Side-chain swaps in a nanobody against a bacterial nucleotidyltransferase domain protein

The binder covers a surface formed by the target's N-terminal helix and a strand near its C terminus. The target is a bacterial polymerase beta nucleotidyltransferase domain-containing protein, and the binder is a 122-residue nanobody. All structures here, and the binding outcomes drawn from them, are computed rather than measured.

Target sequence: MTTEQQIVATFLPFAPEKIILFGSQAHGGNDEFSDIDLIIVYKTEKRFMDRLRDLYMAWNFSKAVDILAYTPDEFNMMIRENPFIQDAVANGKTLYARPH

Starting binder: QVQLQESGGGLVQAGGSLRLSCAASGSTISDNIVGWYRQAPGKEREFVATIVDEGLTHYADSVKGRFTISRDNAKNTVYLQMNSLKPEDTAVYYCAVLGPSEDEDVLFYDYWGQGTQVTVSS

In silico complex, binder last:
Amino acid sequence: MTTEQQIVATFLPFAPEKIILFGSQAHGGNDEFSDIDLIIVYKTEKRFMDRLRDLYMAWNFSKAVDILAYTPDEFNMMIRENPFIQDAVANGKTLYARPH
Amino acid sequence: QVQLQESGGGLVQAGGSLRLSCAASGSTISDNIVGWYRQAPGKEREFVATIVDEGLTHYADSVKGRFTISRDNAKNTVYLQMNSLKPEDTAVYYCAVLGPSEDEDVLFYDYWGQGTQVTVSS
């Protein structure tokens, strides 16, 4: 089972709509020591920092991770308005998307 | 292309048990992540359980201790044993397998079965 499959499996319990890998791991510059950078899009009523706590608690790999957790509405706004997120999505790899 | 067939649903009294089956054809699922999900009328589809290749399993809090997911690789089948059923477990149950996407921009999609109805009466 690949690292990408393991990442997706870790977060499936949150019923995500989308999981995006970005940063060096998405561009083929991944070595064993590079951080894993993720955007996880899922419906939730929790505040941003409470989402991060839940998602970091689910993370069980030795590799470091940086997580951005958005609701679908927040994500749609961020891809329109935030240059960092625009770049992350444009140069990232979508690991998982819920079929329409 | 993988095809999934759920079976084992039906009507059961509260406190009873059912075993759901998800039989795969067209592809082997022994190395795939497989999940069970459910959808009650008027509600969003919710996660129930997953099984990973190494036999690692995850459960929704609402079903922990009552439901068990398992795999029989020789039969290319995943099961959901449901014990101590409650009326709130009433839903259509779907199995889904995580597989490679046909969309070049996406690595993985869930491929879904048609669902099986579980009705728990008091």
């Amino acid at each position: 089972m690949t690292t990408e499959q393991q990442i997706v499996a870790t977060f499936l319990p949150f019923a995500p709509e989308k999981i995006i890998l970005f940063g060096s791991q998405a561009h083929g510059g991944n070595d064993e020591f590079s951080d894993i950078d993720l955007i996880i899009v899922y419906k939730t009523e929790k505040r941003f920092m409470d989402r991060l706590r839940d998602l970091y608690m689910a993370w069980n790999f030795s590799k470091a991770v940086d997580i951005l957790a958005y609701t679908p509405d927040e994500f749609n706004m961020m891809i329109r308005e935030n240059p960092f997120i625009q770049d992350a999505v444009a140069n990232g790899k979508t690991l998982y998307a819920r079929p329409h | 292309q993988v095809q999934l067939q759920e079976s084992g649903g039906g009507l059961v009294q509260a406190g009873g048990s059912l075993r759901l089956s998800c039989a795969a054809s067209g592809s082997t699922i022994s190395d795939n992540i497989v999940g069970w999900y459910r959808q009650a009328p008027g509600k969003e589809r919710e996660f129930v359980a997953t099984i990973v290749d190494e036999g690692l399993t995850h459960y929704a809090d609402s079903v922990k201790g009552r439901f068990t997911i398992s795999r029989d690789n020789a039969k290319n089948t995943v099961y959901l044993q449901m014990n101590s059923l409650k009326p709130e477990d009433t839903a259509v149950y779907y199995c889904a397998v995580l597989g490679p996407s046909e969309d070049e921009d996406v690595l993985f999609y869930d491929y879904w079965g048609q669902g099986t109805q579980v009705t728990v009466s008091s």

Residues are numbered sequentially along each chain, not by an antibody scheme. At the start, the binder's CDR3 loop lies along the target strand, with Leu107 and Phe108 making backbone hydrogen bonds to it. The binder's Ile33 in CDR1, Val52 in CDR2 and Phe47 in the framework meet the target's N terminus and helix. Each candidate is built on the best design so far and compared with it.

What would you expect if I33V were applied to the binder?

Prediction: Expect stronger binding, probably. The binder's Ile33 rests against the target's Met1, Gln5 and Ala9. Valine, one carbon smaller, keeps Met1 and Ala9 but gives up Gln5. A compact branched side chain may sit more comfortably against the helix, though no new contact explains the gain. The swap is carried forward.

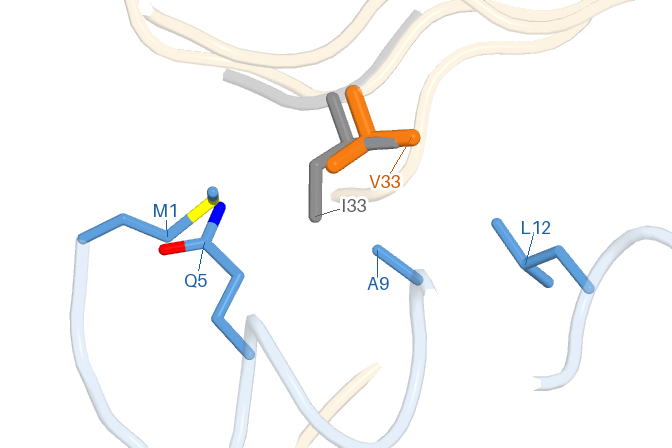
I33V beside target Met1, Gln5 and Ala9, with the old side chain gray, the new one orange and target residues blue. In every panel, a dashed line is a polar contact in that particular model; a bond that most other predictions lack is treated as absent in the text.

Is the V106P candidate a poorer binder than the best design so far?

Prediction: Yes, it is modelled as a poorer binder. Proline touches the same target strand residues as valine, Thr94, Tyr96 and Ala97, but the binder's Tyr109 loses its contact with Ala97. Proline restricts the backbone and may bend CDR3 unfavorably. Val106 stays.

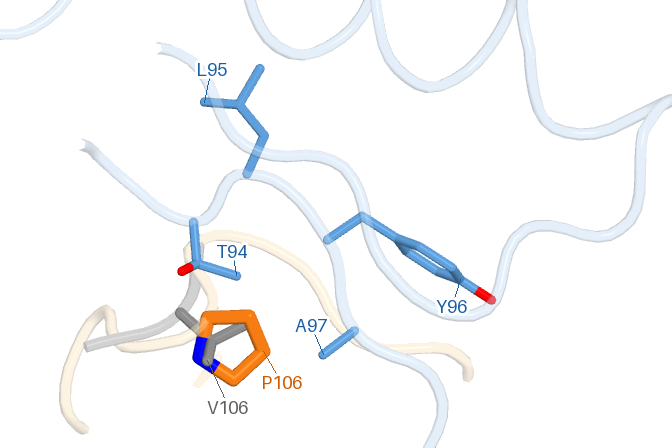
V106P beside target Thr94, Tyr96 and Ala97.

Can L98G with F108M be regarded as beneficial for engaging the target?

Prediction: No, the pair is expected to be highly detrimental. The binder's Leu98 spans helix and strand by touching the target's Val8 and Tyr96, while its Phe108 lies against target Glu4 and Gln5. The candidate cannot be placed reliably, so its contacts are unknown. Removing one side chain and an aromatic ring plausibly hollows out the interface, but neither swap can be singled out.

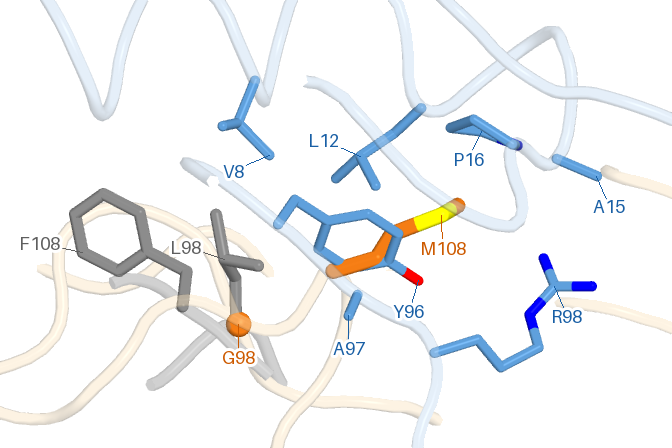
L98G and F108M laid onto the earlier pose, near target Val8, Leu12 and Tyr96.

If you tried D31W and D110W in the binder, what outcome would you anticipate?

Prediction: A large decline in computed binding. Beforehand, the binder's Asp31 only grazes the target's Gln5, and its Asp110 both touches and hydrogen bonds to target Tyr96. No trustworthy complex emerges with the tryptophans. Their bulk may be hard to accommodate at either site or both.

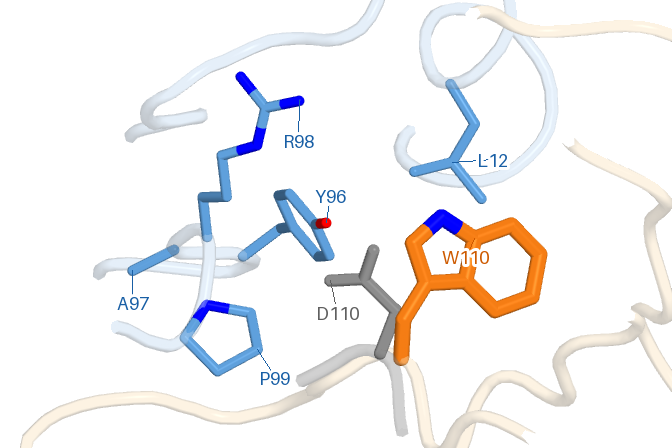
D110W near target Leu12, Tyr96 and Pro99.

In which direction do V33H and L98W together shift affinity for the target?

Prediction: Downward; predicted affinity drops sharply. The binder's Val33 sits against target Met1 and Ala9, and its Leu98 against Val8 and Tyr96. Both swaps put larger rings into these mostly nonpolar sites. Crowding is a reasonable guess, but there is no dependable model of the new contacts.

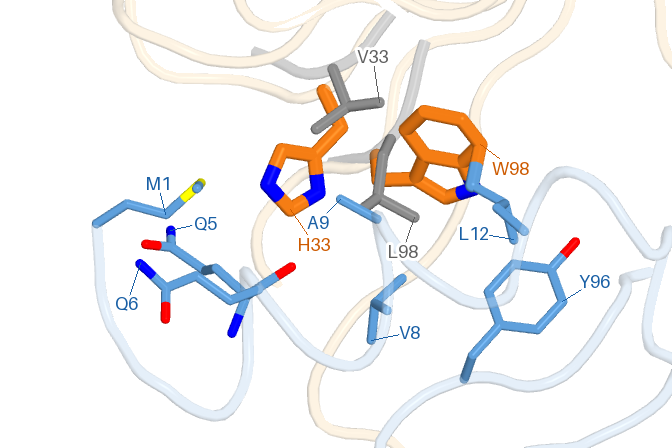
V33H and L98W near target Met1, Val8, Ala9 and Tyr96.

What would you expect if D110V were applied on its own?

Prediction: Expect much weaker binding. Valine keeps contact with the target's Tyr96 and reaches Leu12, but cannot make the aspartate's hydrogen bond. Elsewhere in CDR3, Leu98 loses target Tyr96 and Leu107 loses target Lys93, while Phe108 gains target Val8 but loses its backbone bond to Ala97. The added nonpolar contacts apparently fail to offset a looser hold on the strand, and the swap is dropped.

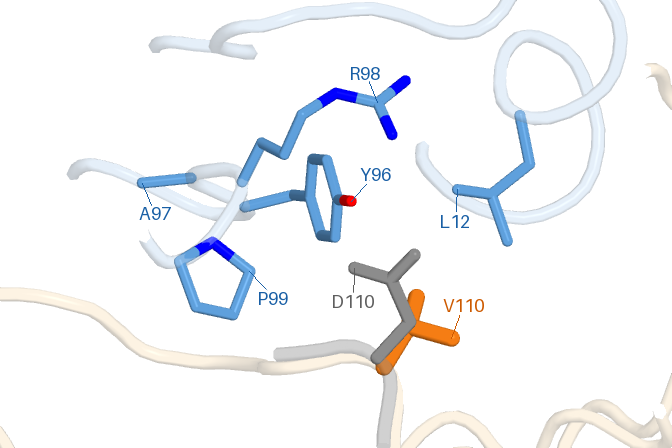
D110V near target Leu12, Tyr96 and Ala97.

Is the candidate with G55S and Y109Q a poorer binder than the best design so far?

Prediction: No, it is modelled as a better binder. Position 55 in CDR2 makes no lasting target contact as glycine or serine. In CDR3, Tyr109 touches the target's Ala97 and Pro99, whereas glutamine touches only Pro99. A flexible polar side chain may suit the end of the strand, but the contacts do not show which swap helps. Both are carried forward.

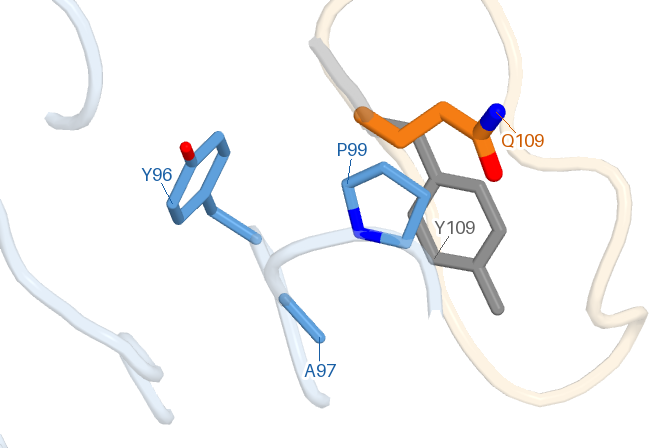
Y109Q beside target Tyr96, Ala97 and Pro99.

Can L107Y be regarded as beneficial for engaging the target?

Prediction: No, it is expected to be inconsequential. Like leucine, tyrosine lies against the target's Glu4, Lys93 and Leu95 and keeps the backbone bond to Thr94. It adds a hydrogen bond to Lys93, and the binder's His58 picks up target Pro13. The extra bond may be worth little because water competes for the same groups. Leu107 stays.

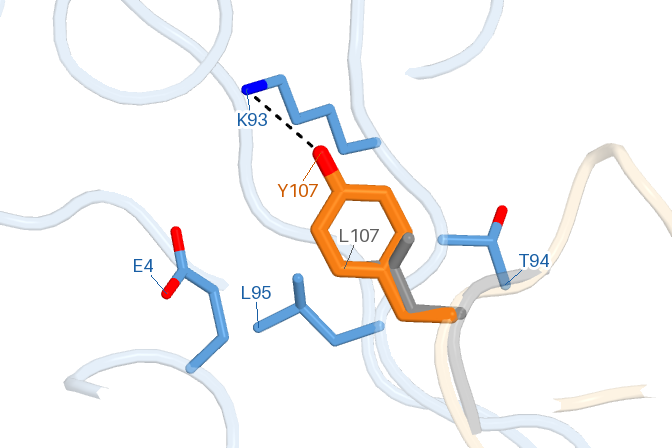
L107Y beside target Glu4, Lys93, Thr94 and Leu95.

If you tried V33W with L98V, what outcome would you anticipate?

Prediction: A steep decline in modelled binding. Tryptophan adds bulk where the binder's Val33 meets target Met1 and Ala9, and valine shortens the side chain that reaches target Val8 and Tyr96. The candidate finds no convincing position on the target, which suggests that shrinking one site does not compensate for enlarging the other.

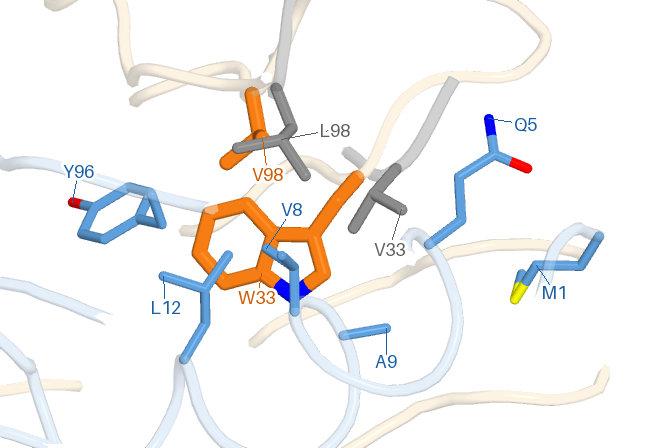
V33W and L98V near target Met1, Val8, Ala9 and Tyr96.

In which direction do L107R and Q109N together shift affinity?

Prediction: Downward; computed affinity falls a long way. The binder's Leu107 contacts target Glu4, Lys93 and Leu95, and its Gln109 contacts Pro99. Arginine would bring positive charge near Lys93, though also near Glu4, and asparagine has less reach than glutamine. With no reliable structure for the pair, the cause stays open.

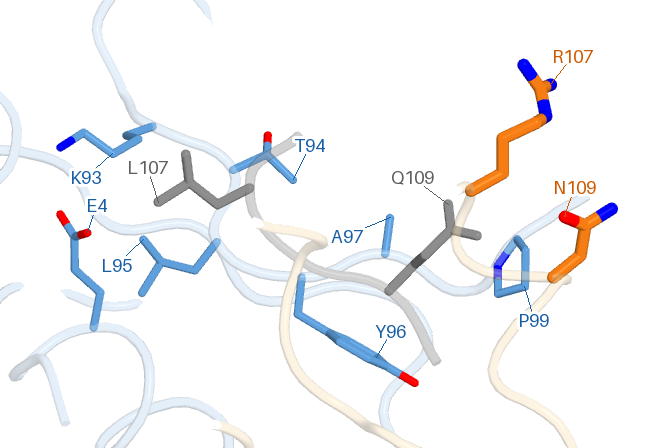
L107R and Q109N laid onto the earlier pose, near target Glu4, Lys93, Leu95 and Pro99.

What would you expect if N32Y and D110L were applied together?

Prediction: Expect stronger binding, probably. The binder's Leu110 gives up the aspartate's hydrogen bond and nestles against target Leu12 and Tyr96. In CDR1, Tyr32 brushes target Met1 and Gln5, where asparagine brushes only Met1. The binder's Asp31 gains a backbone hydrogen bond to Gln5, and its Phe47 reaches Leu12. In exchange, its Val33 loses Met1, Leu107 loses Glu4, and Phe108 loses the backbone bond to Ala97.

Valine at 110 touches the same two target residues yet fares badly, so nonpolar character alone is not the explanation. Leucine's longer reach may fit better, or Tyr32 may supply the benefit. Both swaps are carried forward.

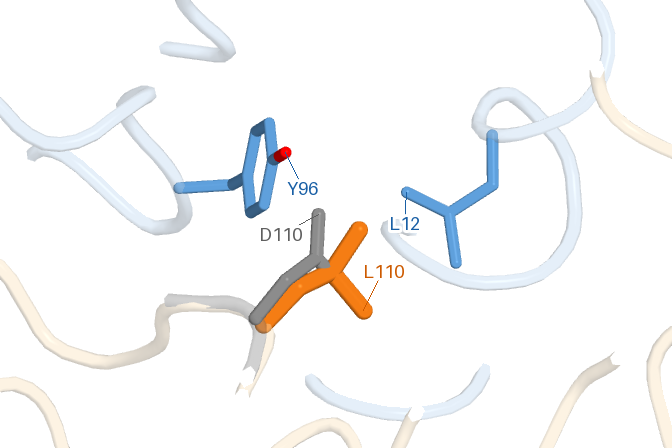
D110L beside target Leu12 and Tyr96.

Is the candidate with V106L and L110F a poorer binder than the best design so far?

Prediction: Yes, it is modelled as a far poorer binder. The binder's Val106 touches target Thr94, Tyr96 and Ala97, and its Leu110 touches Leu12 and Tyr96. Enlarging both may crowd the shared tyrosine, although the new arrangement is too uncertain to confirm this.

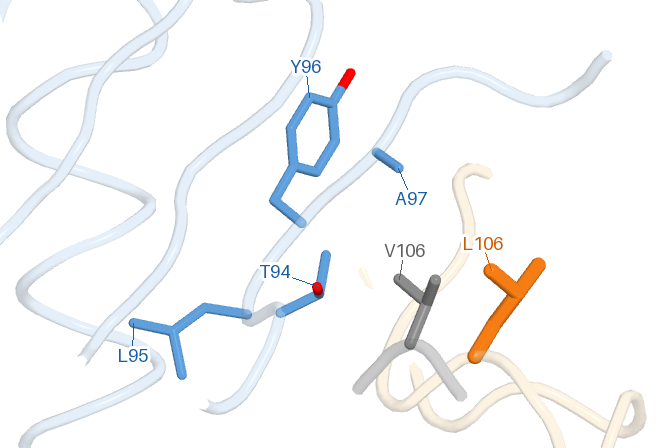
V106L laid onto the earlier pose, beside target Thr94, Tyr96 and Ala97.

Can L110R be regarded as beneficial for engaging the target?

Prediction: No, it is expected to be severely detrimental. Leucine's contact with target Leu12 and Tyr96 is largely nonpolar, and no credible complex forms with arginine. A long, positively charged side chain is probably costly to bury there.

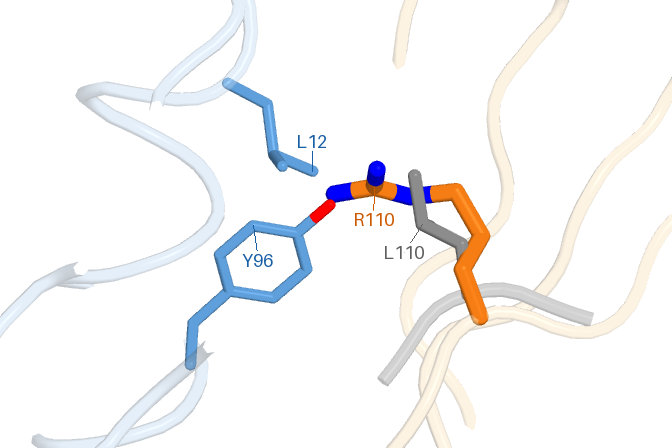
L110R laid onto the earlier pose, beside target Leu12 and Tyr96.

If you tried F108I in the binder, what outcome would you anticipate?

Prediction: A decline in computed binding. Isoleucine preserves the contacts with target Glu4 and Gln5 and the backbone bond to Leu95, but its neighbors shift. The binder's Leu98 trades target Tyr96 for Ala9 and Leu12, and its Val33 regains Met1. Its Asp31 loses the bond to Gln5, and its Leu107 loses Lys93. The flat ring may help seat the binder in a way that a branched side chain cannot.

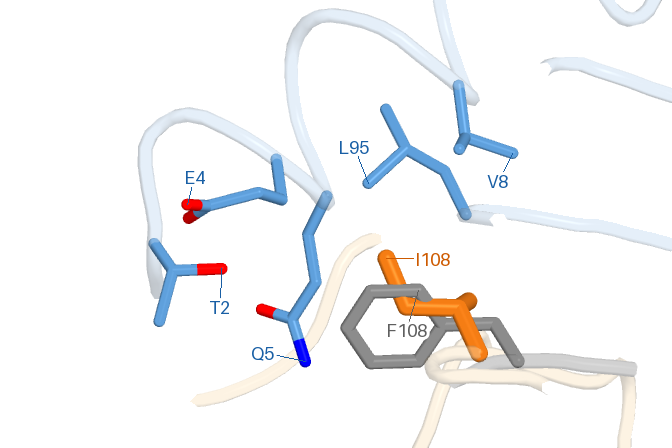
F108I beside target Glu4, Gln5 and Leu95.

In which direction do L98T and V106I together shift affinity?

Prediction: Downward; predicted affinity drops greatly. The binder's Ile106 keeps valine's contacts with target Thr94, Tyr96 and Ala97. Its Thr98, however, only skims Val8 and Leu12, where leucine rests on Val8 and Tyr96. Elsewhere the binder gains contacts with target Glu4, Val8 and Phe61 and loses others with Leu12 and Lys93. The short, polar threonine is the likelier cause, but it is not tested alone.

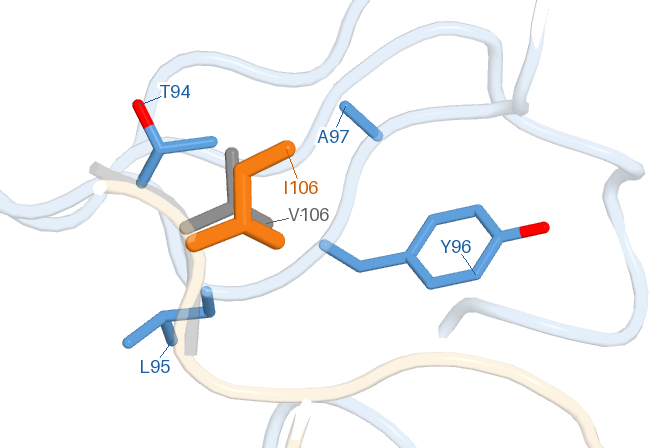
V106I beside target Thr94, Tyr96 and Ala97.

What would you expect if Y32W and F108Y were applied together?

Prediction: Expect roughly unchanged binding. The binder's Trp32 touches target Met1 and Gln5 only lightly, as tyrosine does. Its Tyr108 keeps the contacts with Glu4 and Gln5 and the backbone bond to Leu95, while its Phe47 loses Leu12. Exchanging one aromatic ring for another seems tolerated here, but neither swap is kept.

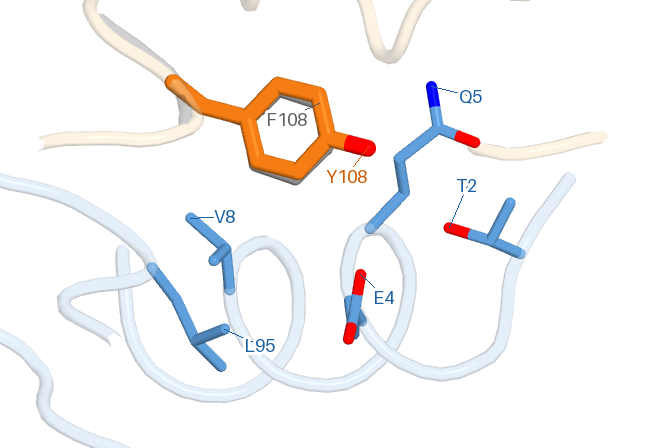
F108Y beside target Glu4, Gln5 and Leu95.

The best design overall carries N32Y, I33V, G55S, Y109Q and D110L. It is predicted to bind far better than the start, with a confidently modelled interface.

Final binder: QVQLQESGGGLVQAGGSLRLSCAASGSTISDYVVGWYRQAPGKEREFVATIVDESLTHYADSVKGRFTISRDNAKNTVYLQMNSLKPEDTAVYYCAVLGPSEDEDVLFQLYWGQGTQVTVSS

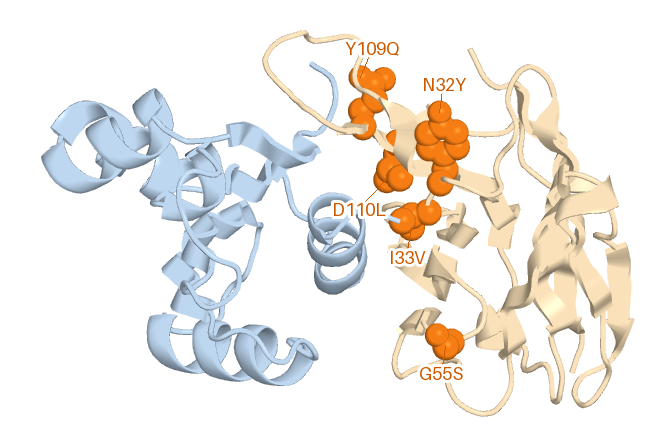
The whole final complex, with the target pale blue, the binder pale orange and side chains that differ from the start as orange spheres.

The predictions favor a binder whose CDR3 backbone, at 107 and 108, pairs with the target's Thr94 and Leu95. They also favor moderately sized aliphatic side chains around target Tyr96: valine at binder position 106, and leucines at 98 and 110 that reach across to the helix. Position 108 does best with phenylalanine or tyrosine, and 107 accepts leucine or tyrosine. A compact valine at 33 suits the helix near target Ala9. An aromatic residue at 32, serine at 55 and glutamine at 109 are compatible, though their separate contributions, like that of Leu110, are unknown.

The predictions argue against proline at 106, isoleucine at 108, and valine or arginine at 110. On the weaker evidence of paired swaps, they also discourage large rings at 33, 98 or 110, a shorter side chain at 98, and arginine at 107.